# Design review: an antibody Fv against a Streptomyces STAS domain

The site on this STAS domain-containing protein from Streptomyces poses a problem of mixed chemistry. One helical stretch presents tyrosines and aliphatic side chains beside glutamates, another carries a run of arginines, and a loop adds an aspartate. A binder has to cover the nonpolar surface while accommodating charges of both signs around it.

Target sequence: MDATKPIVLVIAGHLTPAEVPRFYEELYERLYGELAALPDDFGAAEVICEVGGLVRPNLAAVEVLARLRLDARRRGCRVRLRGAARELRLLLDLVGLGDMAL

Starting Fv: VH: QVQLQQSGPRLVRPSQTLSLTCAISGDSVSNSRVAWSWIRQSPSRGLEWLGRTYYLSQWYNDYAVSVKSRITVNPDTSRNQFTLQLNSVTPEDTALYYCARTGIFPGSGEGAFDYWGQGTLVTVSS VL: QSALTQPASVSGSPGQSITISCTGTSSDFREDQVVSWYQQHPDKAPKVLLYENSKRPSGVSSRFSGSKSGNTASLTISGLQAEDQADYHCSSEVNVKRFVFGGGTKLTVL

Backbone model:
Amino acid sequence: MDATKPIVLVIAGHLTPAEVPRFYEELYERLYGELAALPDDFGAAEVICEVGGLVRPNLAAVEVLARLRLDARRRGCRVRLRGAARELRLLLDLVGLGDMAL
Amino acid sequence: QVQLQQSGPRLVRPSQTLSLTCAISGDSVSNSRVAWSWIRQSPSRGLEWLGRTYYLSQWYNDYAVSVKSRITVNPDTSRNQFTLQLNSVTPEDTALYYCARTGIFPGSGEGAFDYWGQGTLVTVSS
Amino acid sequence: QSALTQPASVSGSPGQSITISCTGTSSDFREDQVVSWYQQHPDKAPKVLLYENSKRPSGVSSRFSGSKSGNTASLTISGLQAEDQADYHCSSEVNVKRFVFGGGTKLTVL
């Protein structure tokens, strides 16, 4: 197994505040399953979130990404975003998370 | 209320297989929010996590490096239990064995062993 | 050598506060890892006191509190009582697949 290969999570569509809890739970389950498949001696993992499919990004989307970053760091994972549109980048900058974007 | 009840032999001969069972009540072995672990305790090594099984759309296992070549942890959904098998035991495997539940989601007790079985002292001796 | 180092023993008098440390001694004990704490009375299974560094399960006294800074986690017991005399263990998930325990600390209440 190649410990340098990033885990890729696709995040797309439009999120409402009401959808955040279930969406995040399913997203975190996907991440946990990918980590569970890694070798027993795996160190840090890189996670790439493909976010170019987010429609009208809003603070609900930022909440999901912020929570994922926090929870993934506790598991030794660094989260980066690929394909962030300008609107999303501005929201991330507003909350101090602009460094997530590639 | 979650309860973990252990069973299995208390004396095992060197080179044989140590087998223990942990029966679960008040929860399901296939509950996707938790994992099911075996932990042992000895005066020389203290508490030592051995391995776990859990279900996230499929079954997963994780094993401690020190025992990975000899250990198997299996779920049994029909009896709502999980088992420990440790092959090729030596006297250094003499310990008090516990089963325990672990939360695997943030905010829900991630990484904590919140329910423990009563413990089984297993002696490995000729 | 354990990945998590605890003092072997600590002592205090009833009513005092004491602190038990848990320090990572390897590169696998990252600043952002979370720690859990367990109390174990003689001949009993361990019982969780704290999880995610400082959160208390239902039924655990607020006299038990925790924190983590850098590579060191701390359990503080305020208002010591005789029944607090026990062994205390810290634990952490090293990566997504492995758990470690500290060597344990025996608390004596004088």

Every structure and binding outcome here is a prediction from a modelled interface, not a measurement. Binder residues carry H: for the heavy chain or L: for the light chain, and target residues have no prefix. Numbering is sequential along each chain. Each step modifies the baseline, meaning the best design so far.

## Step 1: H:E110D + L:V34L + L:V96Q

In the starting design, H:E110 in CDR-H3 hydrogen-bonds to Y28 and forms a salt bridge with R75. L:V34 rests against R74, and L:V96 against L35 and R75. What these substitutions do to predicted binding is leave it about as it is, so the baseline stays.

H:D110 keeps the salt bridge but loses Y28, plausibly through its shorter reach. L:L34 still meets R74, while L:Q96 lies against F42. Elsewhere, the salt bridge from L:E52 to R74 disappears and L:K97 gains a hydrogen bond to the L35 backbone, so gains and losses may cancel.

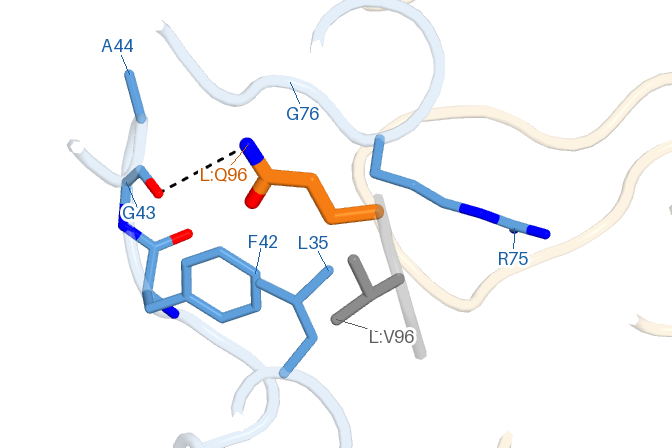
L:V96Q, with the old side chain in gray, the new one in orange, and target residues including L35, F42 and R75 in blue. Throughout, dashed lines are the polar contacts of just the one model drawn; the description keeps to bonds found in a majority of the models.

## Step 2: H:Y60V + H:P106W

H:Y60 in CDR-H2 covers A36, and H:P106 in CDR-H3 sits against Y28 and D71. Against the target, this variant is predicted to perform far worse than the baseline, and it is dropped.

No reliable pose emerges. Tryptophan may crowd the space that proline fills, or valine may fall short of A36, but the effects cannot be separated.

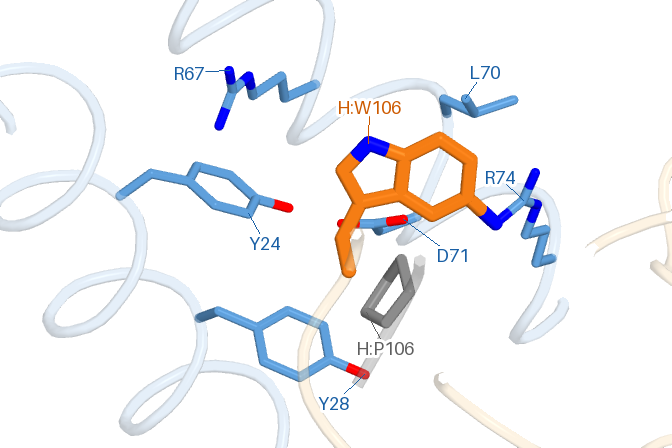
H:P106W, with target residues including Y28, D71 and R74.

## Step 3: H:P106I + L:Q33Y

H:P106 contacts Y28 and D71, while L:Q33 in CDR-L1 only grazes R74. In terms of predicted binding, this pair is a long way behind the baseline, which stands.

The variant cannot be placed with confidence. Both proline replacements fare badly, which suggests that the ring helps shape CDR-H3, although neither is tested alone.

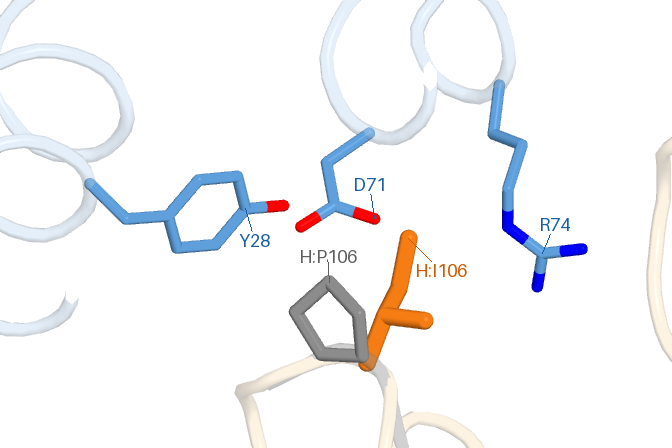
H:P106I beside target residues Y28, D71 and R74.

## Step 4: L:D32G + L:V96G

L:D32 in CDR-L1 lies against R73, and L:V96 in CDR-L3 touches L35 and R75. Relative to the baseline, the pair makes the modelled interaction much weaker and is discarded.

The binding geometry is uncertain. Glycine removes side-chain packing and frees the backbone, and either effect could unsettle these loops.

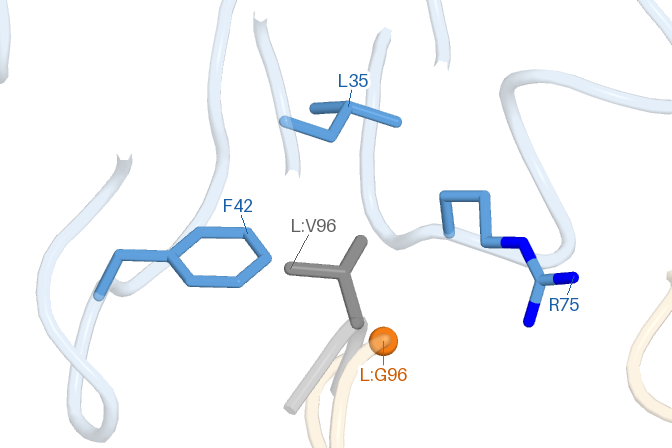
L:V96G with target residues L35, F42 and R75.

## Step 5: H:Y54G

H:Y54 in CDR-H2 lies across Y32 and A36. With H:Y54G on the binder, predicted affinity decreases relative to the baseline, so tyrosine stays.

H:G54 makes no lasting contact with the target. This lone substitution points to the value of the tyrosine side chain, probably as cover for the nonpolar face of the helix.

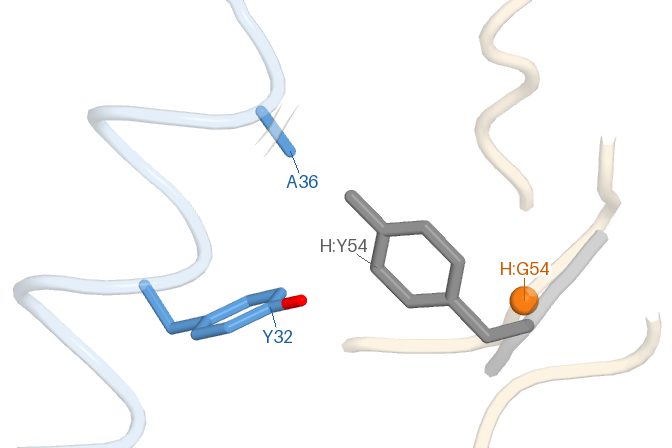
H:Y54G with target residues Y32 and A36.

## Step 6: H:L56Y + L:D32Q

H:L56 in CDR-H2 contacts E29 and Y32, and L:D32 contacts R73. When the pair is introduced into the baseline, predicted binding declines sharply, and neither substitution is kept.

There is no trustworthy pose to interpret. Tyrosine may be too bulky against the helix, while glutamine removes a negative charge near the target's arginines.

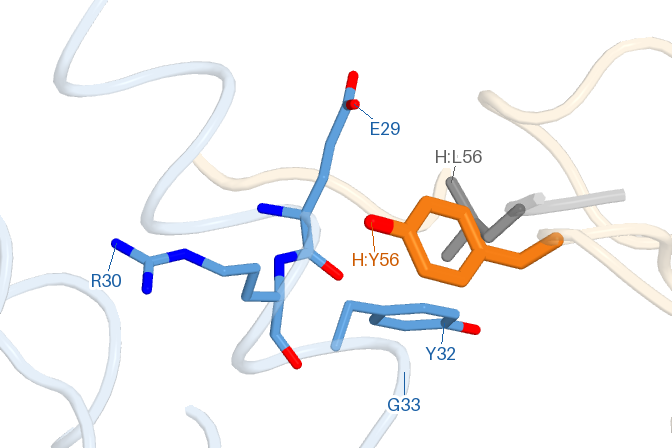
H:L56Y among target residues E29, R30, Y32 and G33.

## Step 7: H:I104L + L:D32G

H:I104 in CDR-H3 leans on Y32, and L:D32 on R73. What the pair does to computed binding is leave it essentially unchanged, and the baseline remains.

H:L104 preserves the Y32 contact, while L:G32 only brushes R74. H:R33 gains a salt bridge with E29 as H:E110 loses its hydrogen bond to Y28. Since L:D32G is tolerated here, the loss in step 4 more likely involves L:V96G or the glycines in combination.

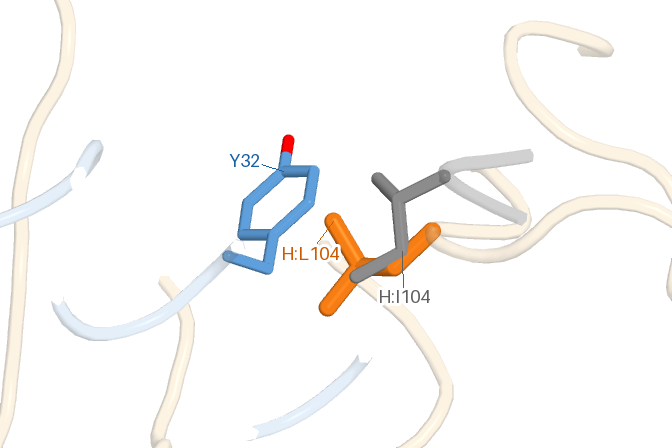
H:I104L beside target residue Y32.

## Step 8: H:Y60F + H:F105R

H:Y60 touches A36, and H:F105 in CDR-H3 rests on Y28. Against the target, this variant is predicted to perform better than the baseline, and both substitutions are carried forward.

H:F60 covers A37 as well as A36, and H:R105 forms salt bridges with E25 and E29. A ring without a hydroxyl plausibly suits the alanines, and arginine complements the acidic side of the helix. Either or both could supply the gain.

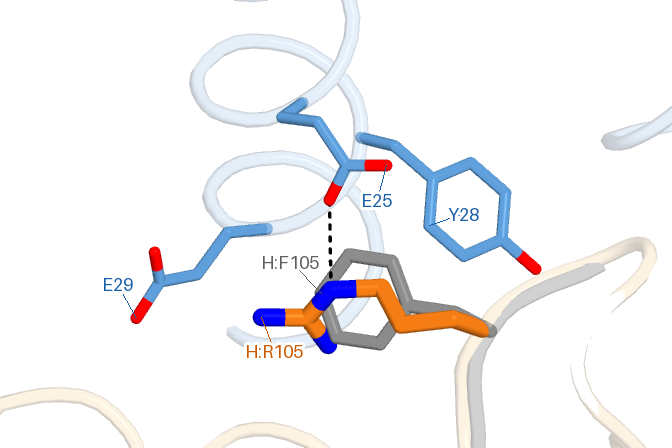
H:F105R with target residues E25, Y28 and E29.

## Step 9: H:L56I + H:R105L + L:R30Y

H:L56 contacts E29 and Y32, H:R105 pairs with E25 and E29, and L:R30 in CDR-L1 hydrogen-bonds to the backbone of R73 and R74. In terms of predicted binding, this set is a step backward from the baseline and is not kept.

H:I56 retains its neighbours, but H:L105 scarcely reaches E25 and Y28. L:Y30 lies against R75 and G76 without the backbone hydrogen bonds. The lost polar interactions are the likeliest cause.

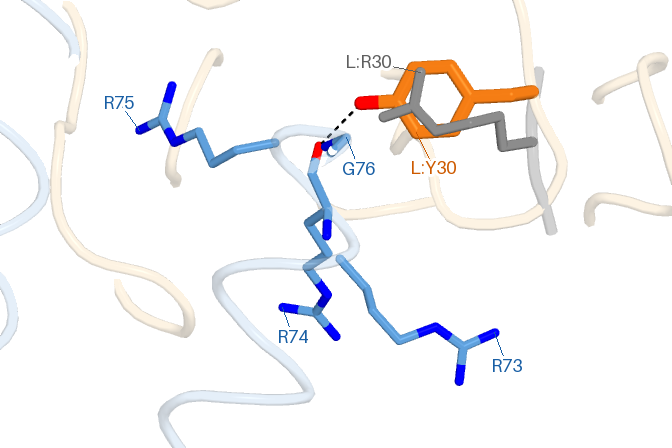
L:R30Y with target residues R73, R74, R75 and G76.

## Step 10: L:N95F

L:N95 in CDR-L3 sits against F42. Relative to the baseline, L:N95F makes the predicted interaction neither clearly stronger nor weaker, so it is not adopted.

L:F95 contacts G43 instead. The larger ring appears merely to exchange one contact for another.

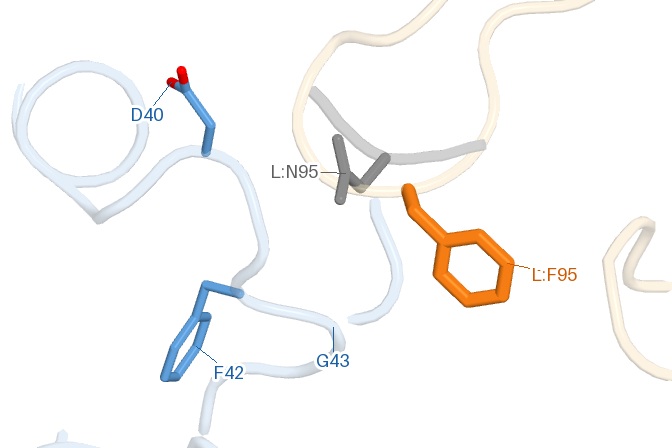
L:N95F near target residues D40, F42 and G43.

## Step 11: L:N95G + L:V96F + L:R98H

In the baseline's CDR-L3, L:N95 touches F42 and L:R98 touches D41, while L:V96 sits among Y32, L35, F42 and R75. With these substitutions on the binder, predicted affinity increases, and the variant becomes the baseline.

The L:G95 backbone hydrogen-bonds to R75, L:F96 covers Y32, L35 and A36, and L:H98 has no persistent contact. L:D32 and L:Q33 gain backbone-mediated hydrogen bonds with R74, and H:D62 no longer sits close to the like-charged D40, although H:R105 loses its bridge to E25. Glycine may let the loop settle while phenylalanine fills the nonpolar patch, but this step isolates neither.

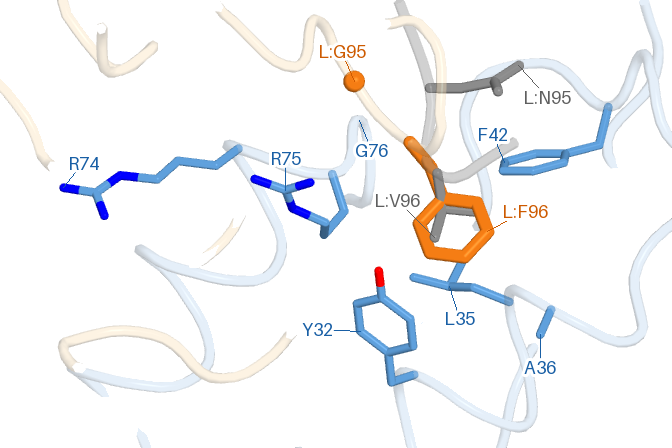
L:N95G + L:V96F, with target residues including Y32, L35, A36 and R75.

## Step 12: H:Y54D + H:I104T

H:Y54 and H:I104 both press against Y32, and H:Y54 also reaches A36. When the pair is introduced into the baseline, modelled binding declines steeply, and the variant is set aside.

Its placement is too uncertain to assign contacts. Smaller, more polar side chains probably cover Y32 poorly, and aspartate would be costly to bury. This agrees with step 5, though threonine may share the blame.

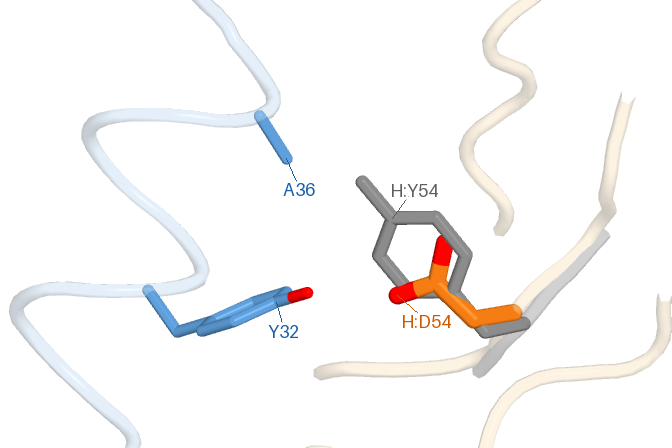
H:Y54D laid onto the earlier design's pose, with target residues Y32 and A36.

## Step 13: H:R105F + L:F96V

H:R105 forms a salt bridge with E29, and L:F96 covers Y32, L35 and A36. What restoring both starting residues does to predicted binding is weaken it greatly, so the baseline holds.

H:F105 touches Y28 and E29 but cannot pair charges, and L:V96 reaches only L35. The hydrogen bonds from L:D32 and L:Q33 to R74 also disappear, despite other new contacts there. The result supports the arginine and phenylalanine together without ranking them.

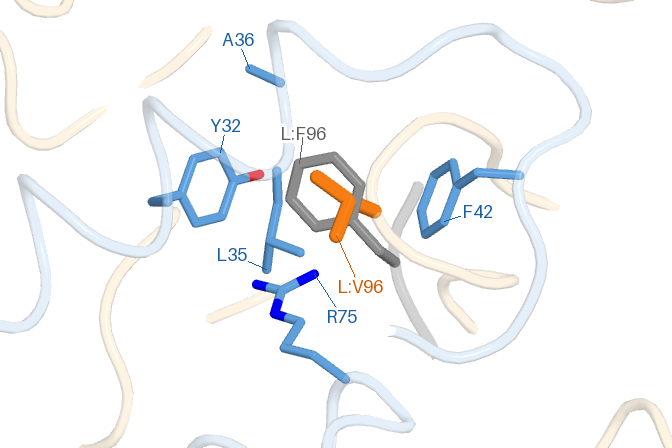
L:F96V, with target residues including Y32, L35 and A36.

## Step 14: L:V34D

L:V34 in CDR-L1 lies against R74. Against the target, the L:V34D variant is predicted to perform better than the baseline and replaces it.

L:D34 forms a salt bridge with R74. H:E110 and L:E93 also gain packing against R75, and L:E93 adds a backbone hydrogen bond to it. Charge complementarity is the likely reason, since valine, like the leucine of step 1, offers R74 only nonpolar contact.

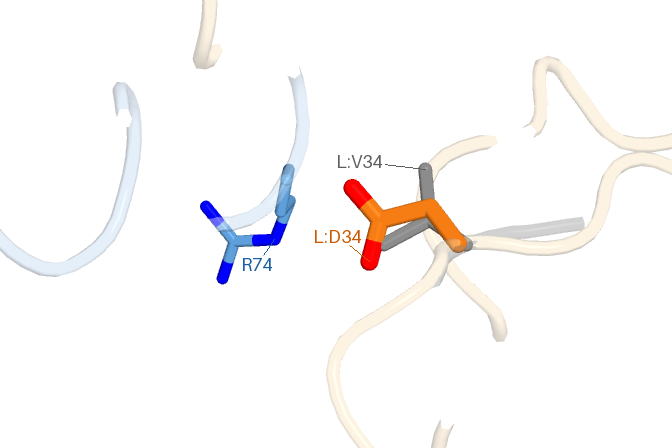
L:V34D beside target residue R74.

## Step 15: L:G95N

L:G95 hydrogen-bonds to R75 through its backbone. In terms of predicted binding, returning to asparagine is a large step backward from the baseline, and glycine stays.

L:N95 holds no stable contact, L:D32 and L:Q33 lose their hydrogen bonds to R74, and H:D62 again approaches D40. Glycine probably permits a loop shape or close approach that a side chain obstructs. That would also fit the similar showing of asparagine and phenylalanine in step 10.

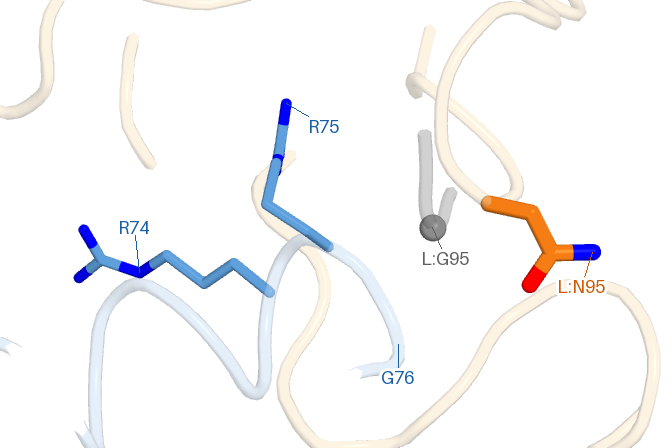
L:G95N with target residues R74, R75 and G76.

## Step 16: H:F60M + H:I104V

H:F60 spans A36 and A37, and H:I104 contacts Y32. Relative to the baseline, the pair makes the computed interaction weaker and is not adopted.

H:M60 keeps A36 but loses A37, while H:V104 still meets Y32. Reduced nonpolar coverage at either position could account for the decline.

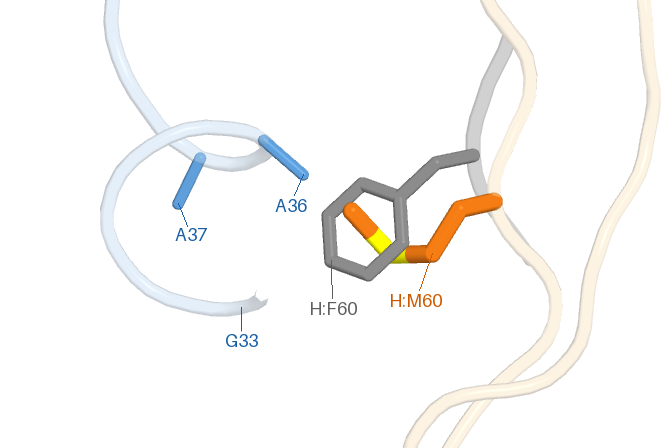
H:F60M with target residues G33, A36 and A37.

## The resulting design

The best design is the baseline from step 14, carrying H:Y60F + H:F105R + L:V34D + L:N95G + L:V96F + L:R98H. It is predicted to bind far better than the start, and its interface is modelled with confidence.

Final Fv: VH: QVQLQQSGPRLVRPSQTLSLTCAISGDSVSNSRVAWSWIRQSPSRGLEWLGRTYYLSQWFNDYAVSVKSRITVNPDTSRNQFTLQLNSVTPEDTALYYCARTGIRPGSGEGAFDYWGQGTLVTVSS VL: QSALTQPASVSGSPGQSITISCTGTSSDFREDQDVSWYQQHPDKAPKVLLYENSKRPSGVSSRFSGSKSGNTASLTISGLQAEDQADYHCSSEVGFKHFVFGGGTKLTVL

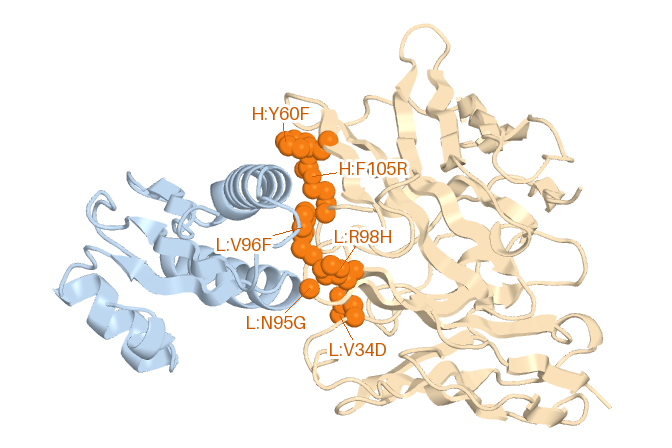
The whole final complex, with the target in pale blue, the binder in pale orange, and side chains that differ from the start as orange spheres.

## What this target wants from a binder

The predictions favor broad nonpolar coverage of Y32, L35, A36 and A37, supplied by aromatic rings at H:54, H:60 and L:96 and aliphatic side chains at H:56 and H:104. Of these positions, only H:54 is tested alone.

Around that patch, they favor complementary charges. The clearest case is aspartate at L:34 facing R74. In the final model, L:D32 also pairs with R73, and H:E110 and L:E93 with R75. On the target's acidic side, H:R33 meets E25, H:R105 meets E29, and H:K68 and L:K97 meet D40.

Loop shape appears to matter too. The predictions strongly favor glycine at L:95 in the final CDR-L3 and, on evidence from paired substitutions, proline at H:106. L:H98 is carried along with no demonstrated benefit of its own.

The changes to avoid, on these predictions, are removing the ring at H:54 and restoring asparagine at L:95. Combined substitutions also argue against replacing H:P106, putting tyrosine at H:56, giving up the ring at H:60, shrinking L:96 or removing the positive charge at H:105.